# Substitutions in a nanobody designed against a Roadblock/LAMTOR2 protein

The target is a Roadblock/LAMTOR2 domain-containing protein from Methanomicrobiales, possibly just one domain of it.

Target sequence: MTEKHPLREKIQGFIDEIMALEGVEACALVSRDGLVMGKCFEQHIPASTFAAMSATMLASSEASASIVHIKPPHVVLAEADNATILVMGAGSGALITSLLNVSADITSVKGQLTELARRIGEEV

Starting nanobody, numbered sequentially: QVQLQESGGGLVQAGGSLRLSCAASGNTNGVLFYGWYRQAPGKERELVASILRSGKTDYADSVKGRFTISRDNAKNTVYLQMNSLKPEDTAVYYCAADVSDGSDDSDDSDDPYLYWGQGTQVTVSS

The two are predicted to dock like this:
């Protein structure tokens, strides 16, 4: 018999909130060491690999910030011609990674994800 | 696949202590969190304590301050230290593991990857 852990229901709720933001095409909640905790992606995308790479993106940006004596970055953006990857820490245990389409208001999505990341960090 | 084996249950007098162990084997590197659940006769199974990959712990209100969940990553073993036991703690205790799904399936279509042990009986007599 399979029963869901209550945190699993919260994770799904967080994924639903991220996907409701205008311009978000895909997302995952990822442990800092790169494991998928929850996701919403098209089936052809290898979510586990993307999660690991997103964790590396955030860790590398934090290391770079430390080298130049600034506070750890709040967000990492990888802007391509046709989409943006947005990675954001969610407490000490997790991160959000998301794929934004060209119509997304990056500033608005960042603001809303910042509030959500704080809530996620309290739970994971 | 993750396999879980509980041990350490038994009969104890009220006010006593027990330590349950849950030995995990298989693909344990993907475990996001472990939990201890319990089920008393005629009642629904309830989450008692959980420990996340980050190390964060959480407890049901009924056991806060009396029970402590911990793990030893070198031994792939999760423990539940149960102190100040009460007759209402009598139940079958189950270890469970929630495992990261690296598949590309939608979250709405996924069954949770929650693996269960066989359970160990804890009986607290007055």
């Amino acid at each position: 018999m399979t029963e869901k852990h209550p945190l699993r229901e919260k994770i799904q709720g967080f994924i639903d909130e991220i996907m409701a933001l205008e311009g978000v095409e895909a997302c995952a909640l990822v442990s800092r060491d790169g494991l998928v905790m929850g996701k919403c992606f098209e089936q052809h995308i290898p979510a586990s690999t993307f999660a690991a790479m997103s964790a590396t993106m955030l860790a590398s940006s934090e290391a770079s910030a430390s080298i130049v004596h600034i506070k750890p970055p709040h967000v990492v953006l990888a802007e391509a011609d046709n989409a943006t990857i947005l990675v954001m820490g969610a407490g000490s245990g997790a991160l959000i990674t998301s794929l934004l389409n060209v119509s997304a208001d990056i500033t608005s999505v960042k603001g809303q994800l910042t509030e959500l990341a704080r809530r996620i960090g309290e739970e994971v | 696949q993750v396999q879980l084996q509980e041990s350490g249950g038994g009969l104890v007098q009220a006010g006593g202590s027990l330590r349950l162990s849950c030995a995990a084997s298989g693909n344990t590197n993907g475990v996001l969190f472990y939990g201890w659940y319990r089920q008393a006769p005629g009642k629904e199974r309830e989450l008692v304590a959980s420990i996340l990959r980050s190390g964060k712990t959480d407890y049901a209100d009924s056991v806060k301050g009396r029970f402590t969940i911990s793990r030893d990553n070198a031994k792939n073993t999760v423990y539940l230290q149960m102190n100040s036991l009460k007759p209402e703690d009598t139940a079958v205790y189950y270890c469970a593991a929630d495992v990261s799904d690296g598949s590309d399936d939608s979250d709405d279509s996924d069954d949770p990857y929650l693996y269960w042990g066989q359970g160990t009986q804890v009986t607290v007599s007055s």

All structures and binding effects here were computed, so however plausible, they remain unmeasured predictions.

## Step 1: Positions 98 and 114

The binder's CDR3 received aspartate 98 to glutamate and leucine 114 to aspartate. Asp98 had formed a salt bridge with target Arg8, while Leu114 lay against target Glu3 and Lys4.

Predicted affinity decreased, so the starting design remained the parent, the best so far. Both new carboxylates paired with Arg8, but binder Asp101 lost its bridge to target Lys39. Crowding one arginine with acids may have gained little.

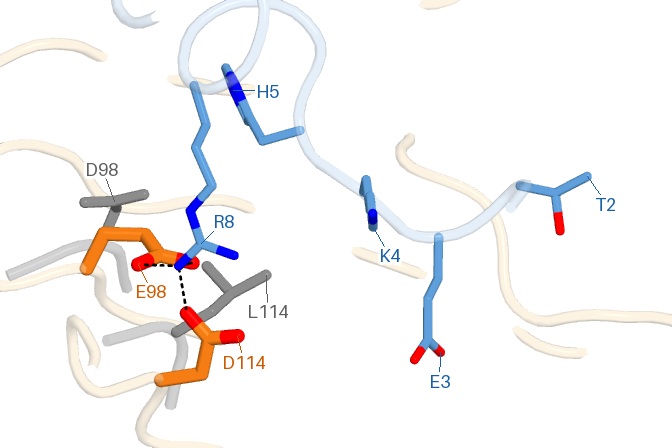
Aspartate 98 to glutamate and leucine 114 to aspartate near target Glu3, Lys4 and Arg8, with old side chains gray, new ones orange and target residues blue. In every panel, a dashed line is a polar contact in that particular model; the description keeps to bonds found in a majority of the models.

## Step 2: Positions 32 and 101

Next came leucine 32 to methionine in CDR1 and aspartate 101 to glutamate. Leu32 had rested on target Leu35 and Met37, and Asp101 had paired with target Lys39.

The variant was predicted to bind worse and was dropped. Met32 exchanged Leu35 for target Ile11, Glu101 found no stable partner, and binder Leu47 and Ser50 slipped off target His5. Even conservative substitutions apparently disturbed the fit.

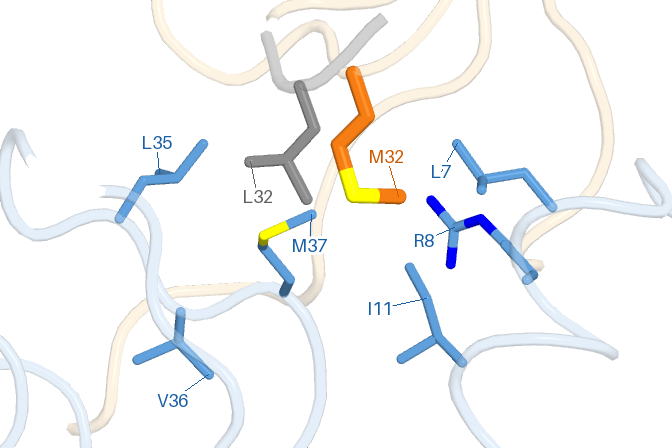
Leucine 32 to methionine near target Ile11, Leu35 and Met37.

## Step 3: Positions 32 and 110

Leucine 32 to valine shortened the side chain touching target Leu35 and Met37, while aspartate 110 to tyrosine replaced one without a consistent contact.

The pair was expected to hurt and was discarded. Tyr110 leaned on target Arg8, but Val32 only grazed target Leu7 and Leu35, and the pose shifted. Valine was perhaps too short for this hydrophobic patch.

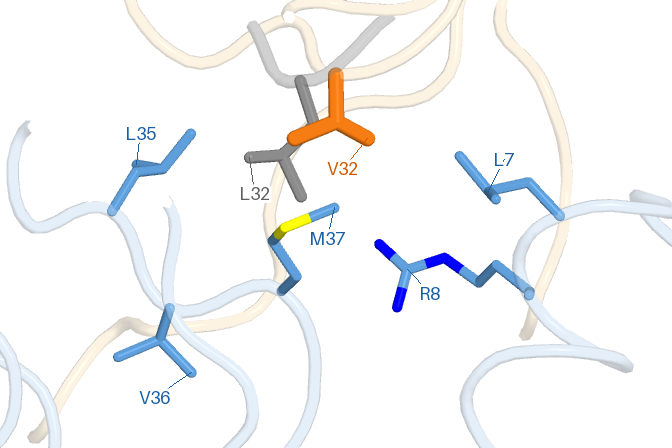
Leucine 32 to valine near target Leu7, Leu35 and Met37.

## Step 4: Positions 56 and 104

This step combined lysine 56 to asparagine in CDR2 with aspartate 104 to threonine. The old residues had touched target Glu123 and Gln43, respectively.

Predicted affinity was lower, and the parent stayed. Asn56 hydrogen-bonded to the backbone of target Val124, Thr104 merely brushed target Ser48, and the Asp101 bridge disappeared. Removing a positive charge beside the target's acidic C-terminus may have contributed.

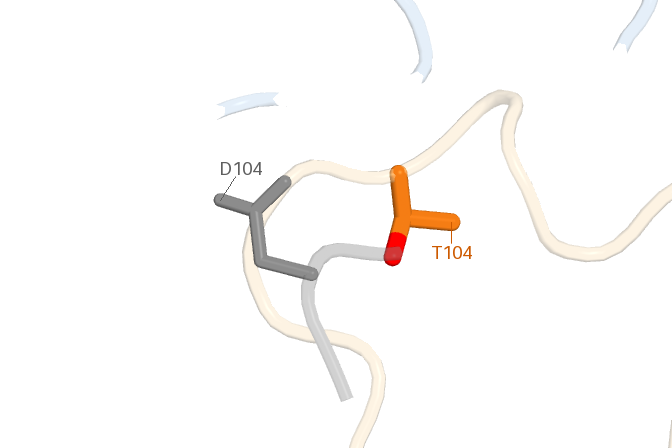
Aspartate 104 to threonine, with the old binder overlaid on the new pose and no target residue close enough to draw.

## Step 5: Positions 30 and 114

The substitutions were glycine 30 to arginine and leucine 114 to glutamate. Gly30 had skimmed target Leu35, and Leu114 had contacted target Glu3 and Lys4.

Predicted affinity increased, making this the new parent. Both new side chains touched the target only lightly, though binder Val99 gained a backbone hydrogen bond to target Arg8. Glutamate may suit this polar stretch better than leucine, but the contacts did not clearly explain the gain.

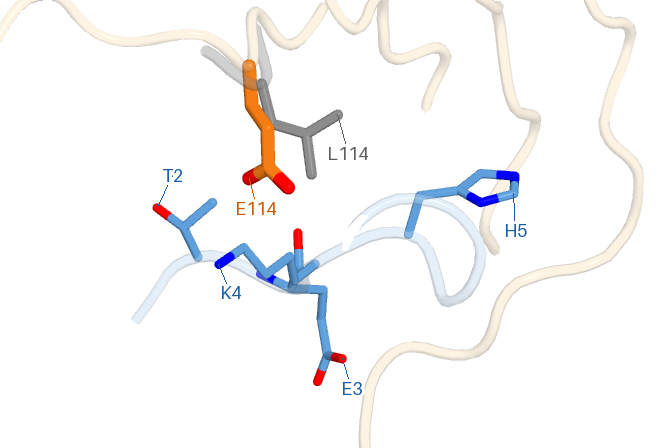
Leucine 114 to glutamate beside target Thr2 through His5.

## Step 6: Positions 33 and 114

Phenylalanine 33 to glutamine came with glutamate 114 to aspartate. Phe33 had covered target His5, Leu7 and Arg8, while Glu114 grazed target Glu3 through His5.

This design was predicted to bind worse and was set aside. Asp114 hydrogen-bonded to His5, but Gln33 retained only Leu7, and binder Leu47 and Ser50 lost His5. The site probably needed a broad aromatic face.

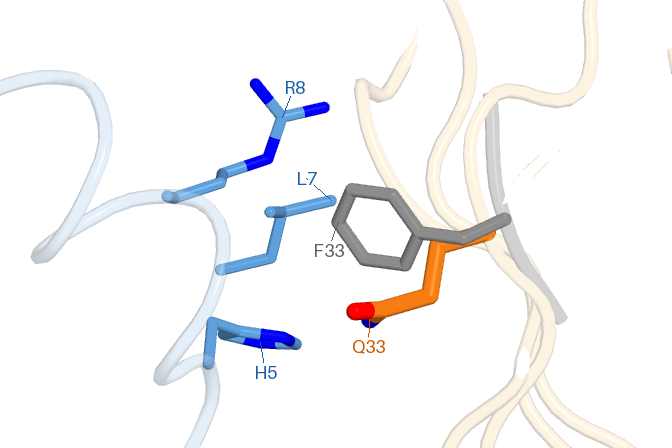
Phenylalanine 33 to glutamine near target His5, Leu7 and Arg8.

## Step 7: Positions 100 and 114

Serine 100 to aspartate accompanied glutamate 114 to tyrosine. Ser100 had touched target Leu35 and hydrogen-bonded to the backbone of target Val36, while Glu114 sat loosely by the target's N-terminus.

Predicted affinity decreased, and neither was kept. Asp100 preserved the hydrogen bond and Tyr114 settled against target Lys4 and His5, but the Val99 bond and Asp101 bridge vanished. A charge beside hydrophobic residues may have been costly.

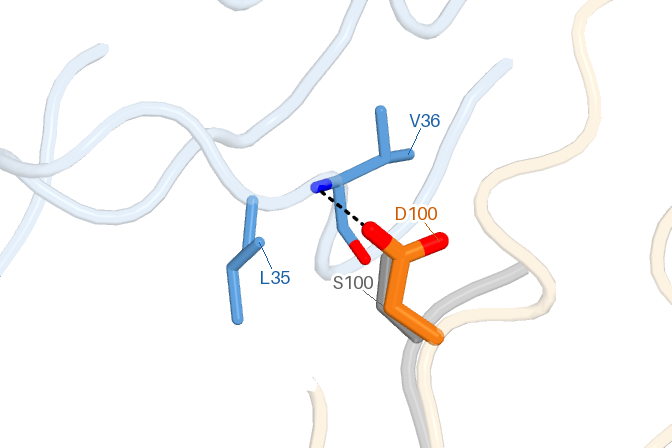
Serine 100 to aspartate beside target Leu35 and Val36.

## Step 8: Positions 53 and 113

Here the substitutions were arginine 53 to lysine and tyrosine 113 to asparagine. Arg53 had paired with target Asp33 and touched target Leu35, and Tyr113 had lain against target Arg8.

Predicted affinity was about the same, so the parent was retained. Lys53 reproduced arginine's contacts, and Asn113 made a backbone hydrogen bond to Arg8. Either positive side chain seemed adequate opposite Asp33.

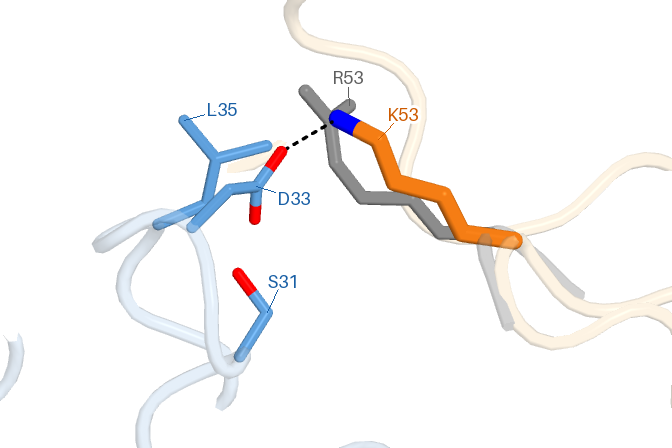
Arginine 53 to lysine near target Ser31, Asp33 and Leu35.

## Step 9: Positions 101 and 106

Aspartate 101 to isoleucine replaced the partner of target Lys39, and serine 106 to threonine altered a residue that grazed target Gln43.

Together they were expected to hurt, and both were dropped. Ile101 only brushed target Val36 and Lys39, while Thr106 had no lasting contact. Likely, little compensated for the lost charge pair.

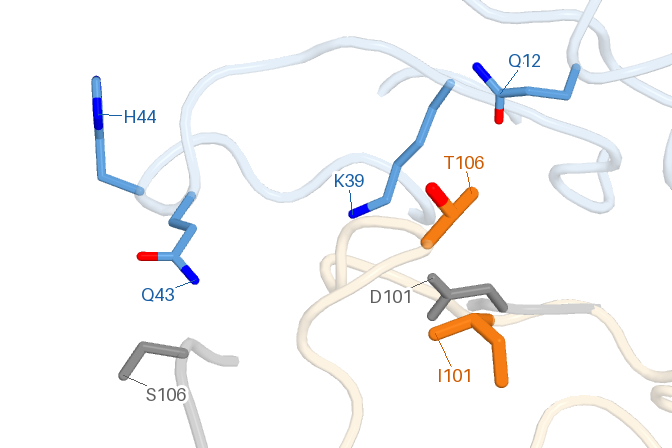
Aspartate 101 to isoleucine and serine 106 to threonine near target Lys39 and Gln43.

## Step 10: Positions 56 and 98

Lysine 56 to valine was paired with aspartate 98 to glutamate. Lys56 had contacted target Glu123, and Asp98 had bridged to target Arg8.

The parent stayed, since predicted affinity was lower. Val56 hardly reached the target. Glu98 bonded to Arg8's backbone instead and pressed against target His5, which binder Phe33 and Leu47 lost. The longer acid may have crowded its neighbors.

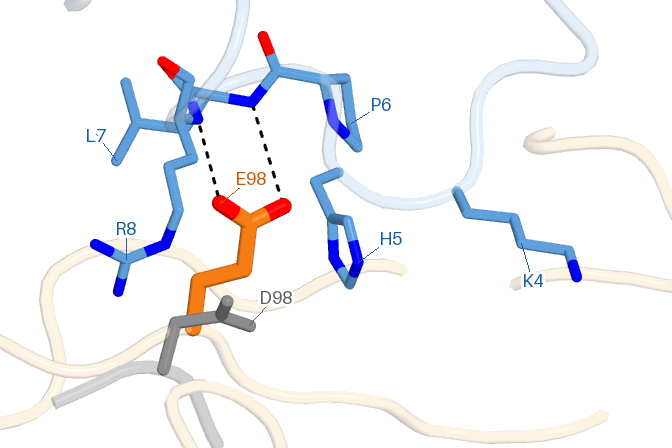
Aspartate 98 to glutamate near target His5 and Arg8.

## Step 11: Positions 100 and 103

Serine 100 to glycine came with serine 103 to glutamine. Ser100 had hydrogen-bonded to target Val36's backbone, and Ser103 had made a backbone bond to target Lys39.

The result was predicted to bind worse and was discarded. Both bonds disappeared, Gln103 moved against target Ala52, and binder Asp104 lost target Pro46 and Thr49. CDR3 had probably lost useful anchors.

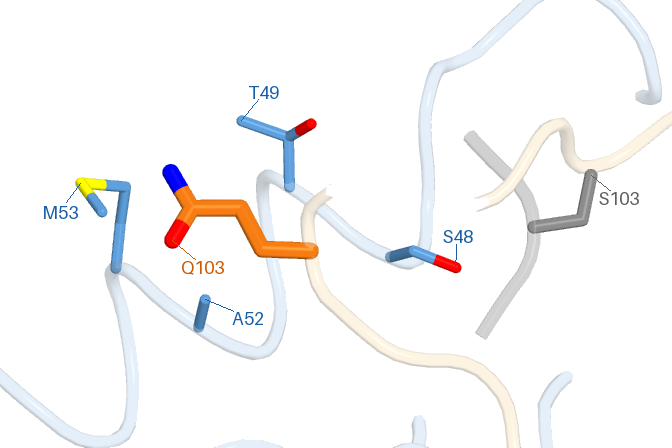
Serine 103 to glutamine near target Ser48, Thr49 and Ala52, with the old binder overlaid on the new pose.

## Step 12: Positions 100 and 114

Serine 100 to valine removed the hydroxyl beside target Val36, and glutamate 114 to leucine restored the original residue near target Glu3 through His5.

Predicted affinity decreased sharply, and the pair was dropped. Val100 touched target Leu35 but could not form the hydrogen bond. Leu114 had no stable contact, and binder Leu47 and Ser50 lost interactions with His5. Hydrophobic side chains seemed poor replacements for these polar ones.

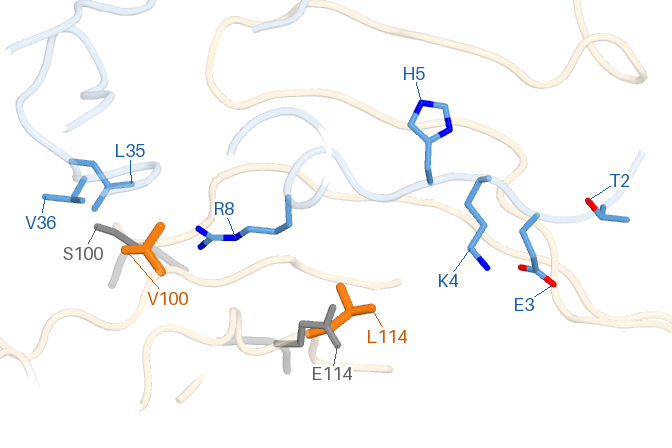
Serine 100 to valine near target Leu35 and Val36, and glutamate 114 to leucine near target Thr2 through His5.

## Step 13: Positions 33 and 110

This step made phenylalanine 33 to tryptophan and aspartate 110 to valine. Phe33 had covered target His5, Leu7 and Arg8, whereas Asp110 had no regular partner.

Predicted affinity was higher, and the variant became the parent. Trp33 kept those contacts and added target Ile11, while Val110 remained unengaged. The larger ring plausibly filled the site better, though it was never tested alone.

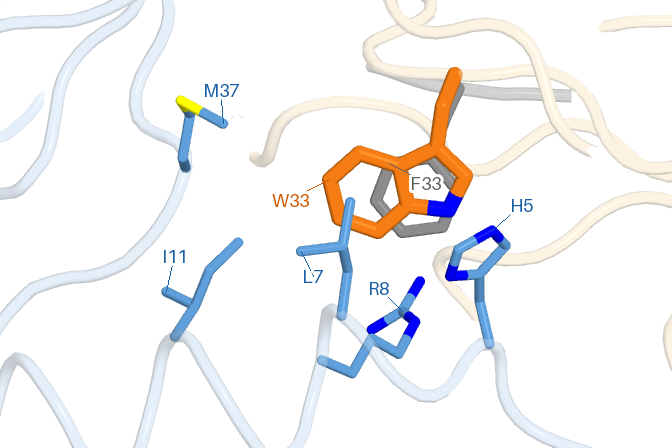
Phenylalanine 33 to tryptophan near target His5, Leu7, Arg8 and Ile11.

## Step 14: Positions 113 and 114

Tyrosine 113 to phenylalanine accompanied glutamate 114 to leucine. Tyr113 had rested on target Arg8 and made a backbone hydrogen bond to it, while Glu114 skimmed the target's N-terminal residues.

The design was predicted to bind much worse and was discarded. Phe113 only grazed Arg8, Leu114 touched target Glu3, and binder Lys56, Asp101 and Asp104 lost polar contacts. As in step 12, leucine 114 accompanied a large predicted loss, suggesting that glutamate mattered.

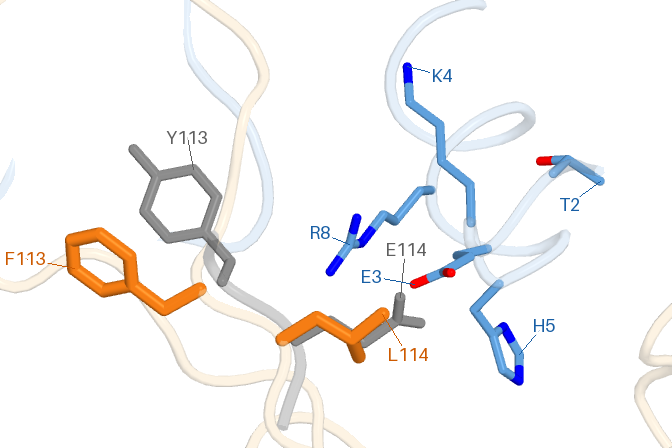
Tyrosine 113 to phenylalanine and glutamate 114 to leucine near target Glu3 and Arg8.

## Step 15: Positions 100 and 113

Serine 100 to histidine and tyrosine 113 to isoleucine replaced residues hydrogen-bonded to target Val36 and Arg8, respectively.

These were expected to hurt considerably, and the parent stayed. His100 touched Val36 without the bond, Ile113 disengaged, and binder Trp33 lost target Ile11. Histidine was perhaps too bulky, and since asparagine had been tolerated at 113, polarity there may have mattered more than a ring.

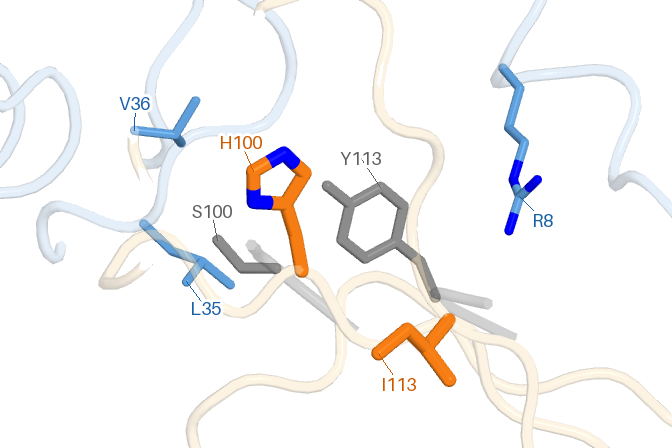
Serine 100 to histidine and tyrosine 113 to isoleucine near target Arg8, Leu35 and Val36.

## Step 16: Positions 109 and 112

Serine 109 to proline and proline 112 to leucine changed two CDR3 residues without persistent target contacts.

Predicted affinity increased, and both joined the parent. Pro109 met target Gln12 and made a backbone-to-backbone hydrogen bond with target Lys39, while Leu112's backbone bonded to target Arg8. Binder Val110 now nestled against Arg8, Ile11 and Gln12. Relocating the rigid proline probably reshaped the loop, outweighing losses that included the Asp101 bridge.

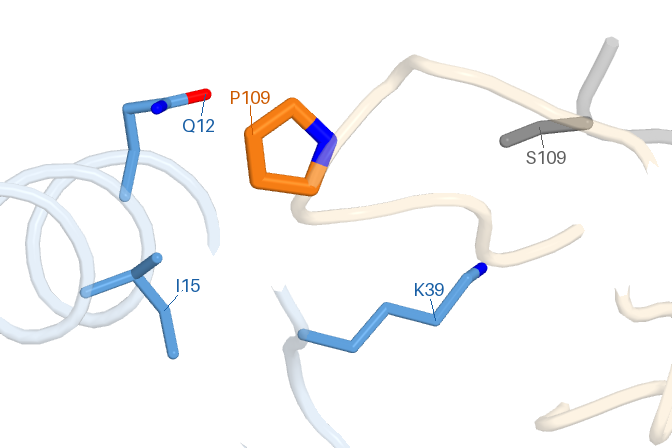
Serine 109 to proline near target Gln12, Ile15 and Lys39, with the old binder overlaid on the new pose.

## Step 17: Positions 50 and 98

Serine 50 to glutamate came with aspartate 98 to glutamine. Ser50 had hydrogen-bonded to target His5, and Asp98 had paired with target Arg8.

Predicted affinity was far lower, so neither was kept. Both new residues made only glancing contacts, and binder Trp33, Tyr37 and Leu47 lost interactions, although binder Asp108 picked up Arg8. Neutral glutamine could not form the salt bridge, and glutamate was probably too large beside His5.

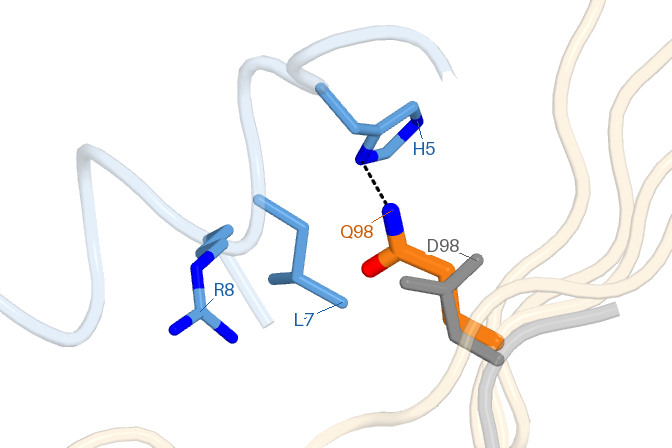
Aspartate 98 to glutamine near target His5, Leu7 and Arg8.

## The final design and what the target wants

The best design came from step 16 and carried Arg30, Trp33, Pro109, Val110, Leu112 and Glu114. It was predicted to bind far better than the start, with a confidently modelled interface.

Final sequence: QVQLQESGGGLVQAGGSLRLSCAASGNTNRVLWYGWYRQAPGKERELVASILRSGKTDYADSVKGRFTISRDNAKNTVYLQMNSLKPEDTAVYYCAADVSDGSDDSDDPVDLYEYWGQGTQVTVSS

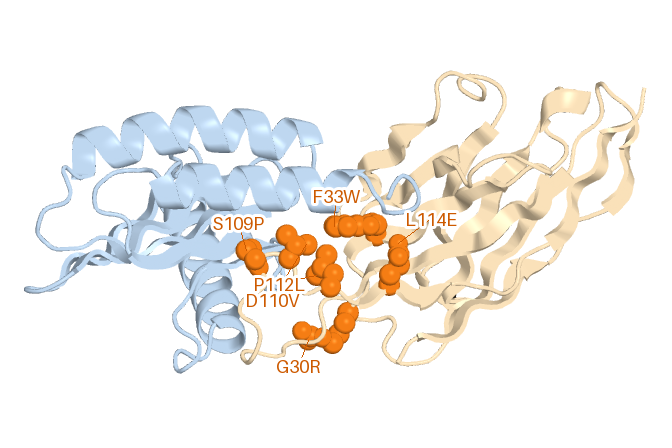
The final complex, with the target pale blue, the binder pale orange and side chains that differ from the start as orange spheres.

With the caveat that substitutions always came in pairs, the predictions favored a large aromatic at binder position 33 over target His5, Leu7 and Ile11, and leucine at 32 against target Leu35 and Met37. They favored small hydrogen-bonding serines at 50 and 100, facing target His5 and the Val36 backbone. Among charges, they favored Asp98 opposite target Arg8, a positive residue at 53 opposite target Asp33, and Lys56 near the target's acidic C-terminus.

They also favored a CDR3 that laid Pro109 and Val110 against the target's first helix and kept Asp104 by target Ala47 and Ser48, while the Asp101 bridge appeared dispensable once the loop was reshaped. They argued against replacing Ser100, lengthening or neutralizing Asp98, putting hydrophobic residues at 113 or 114, and loosening the hold of binder Leu47 and Ser50 on target His5.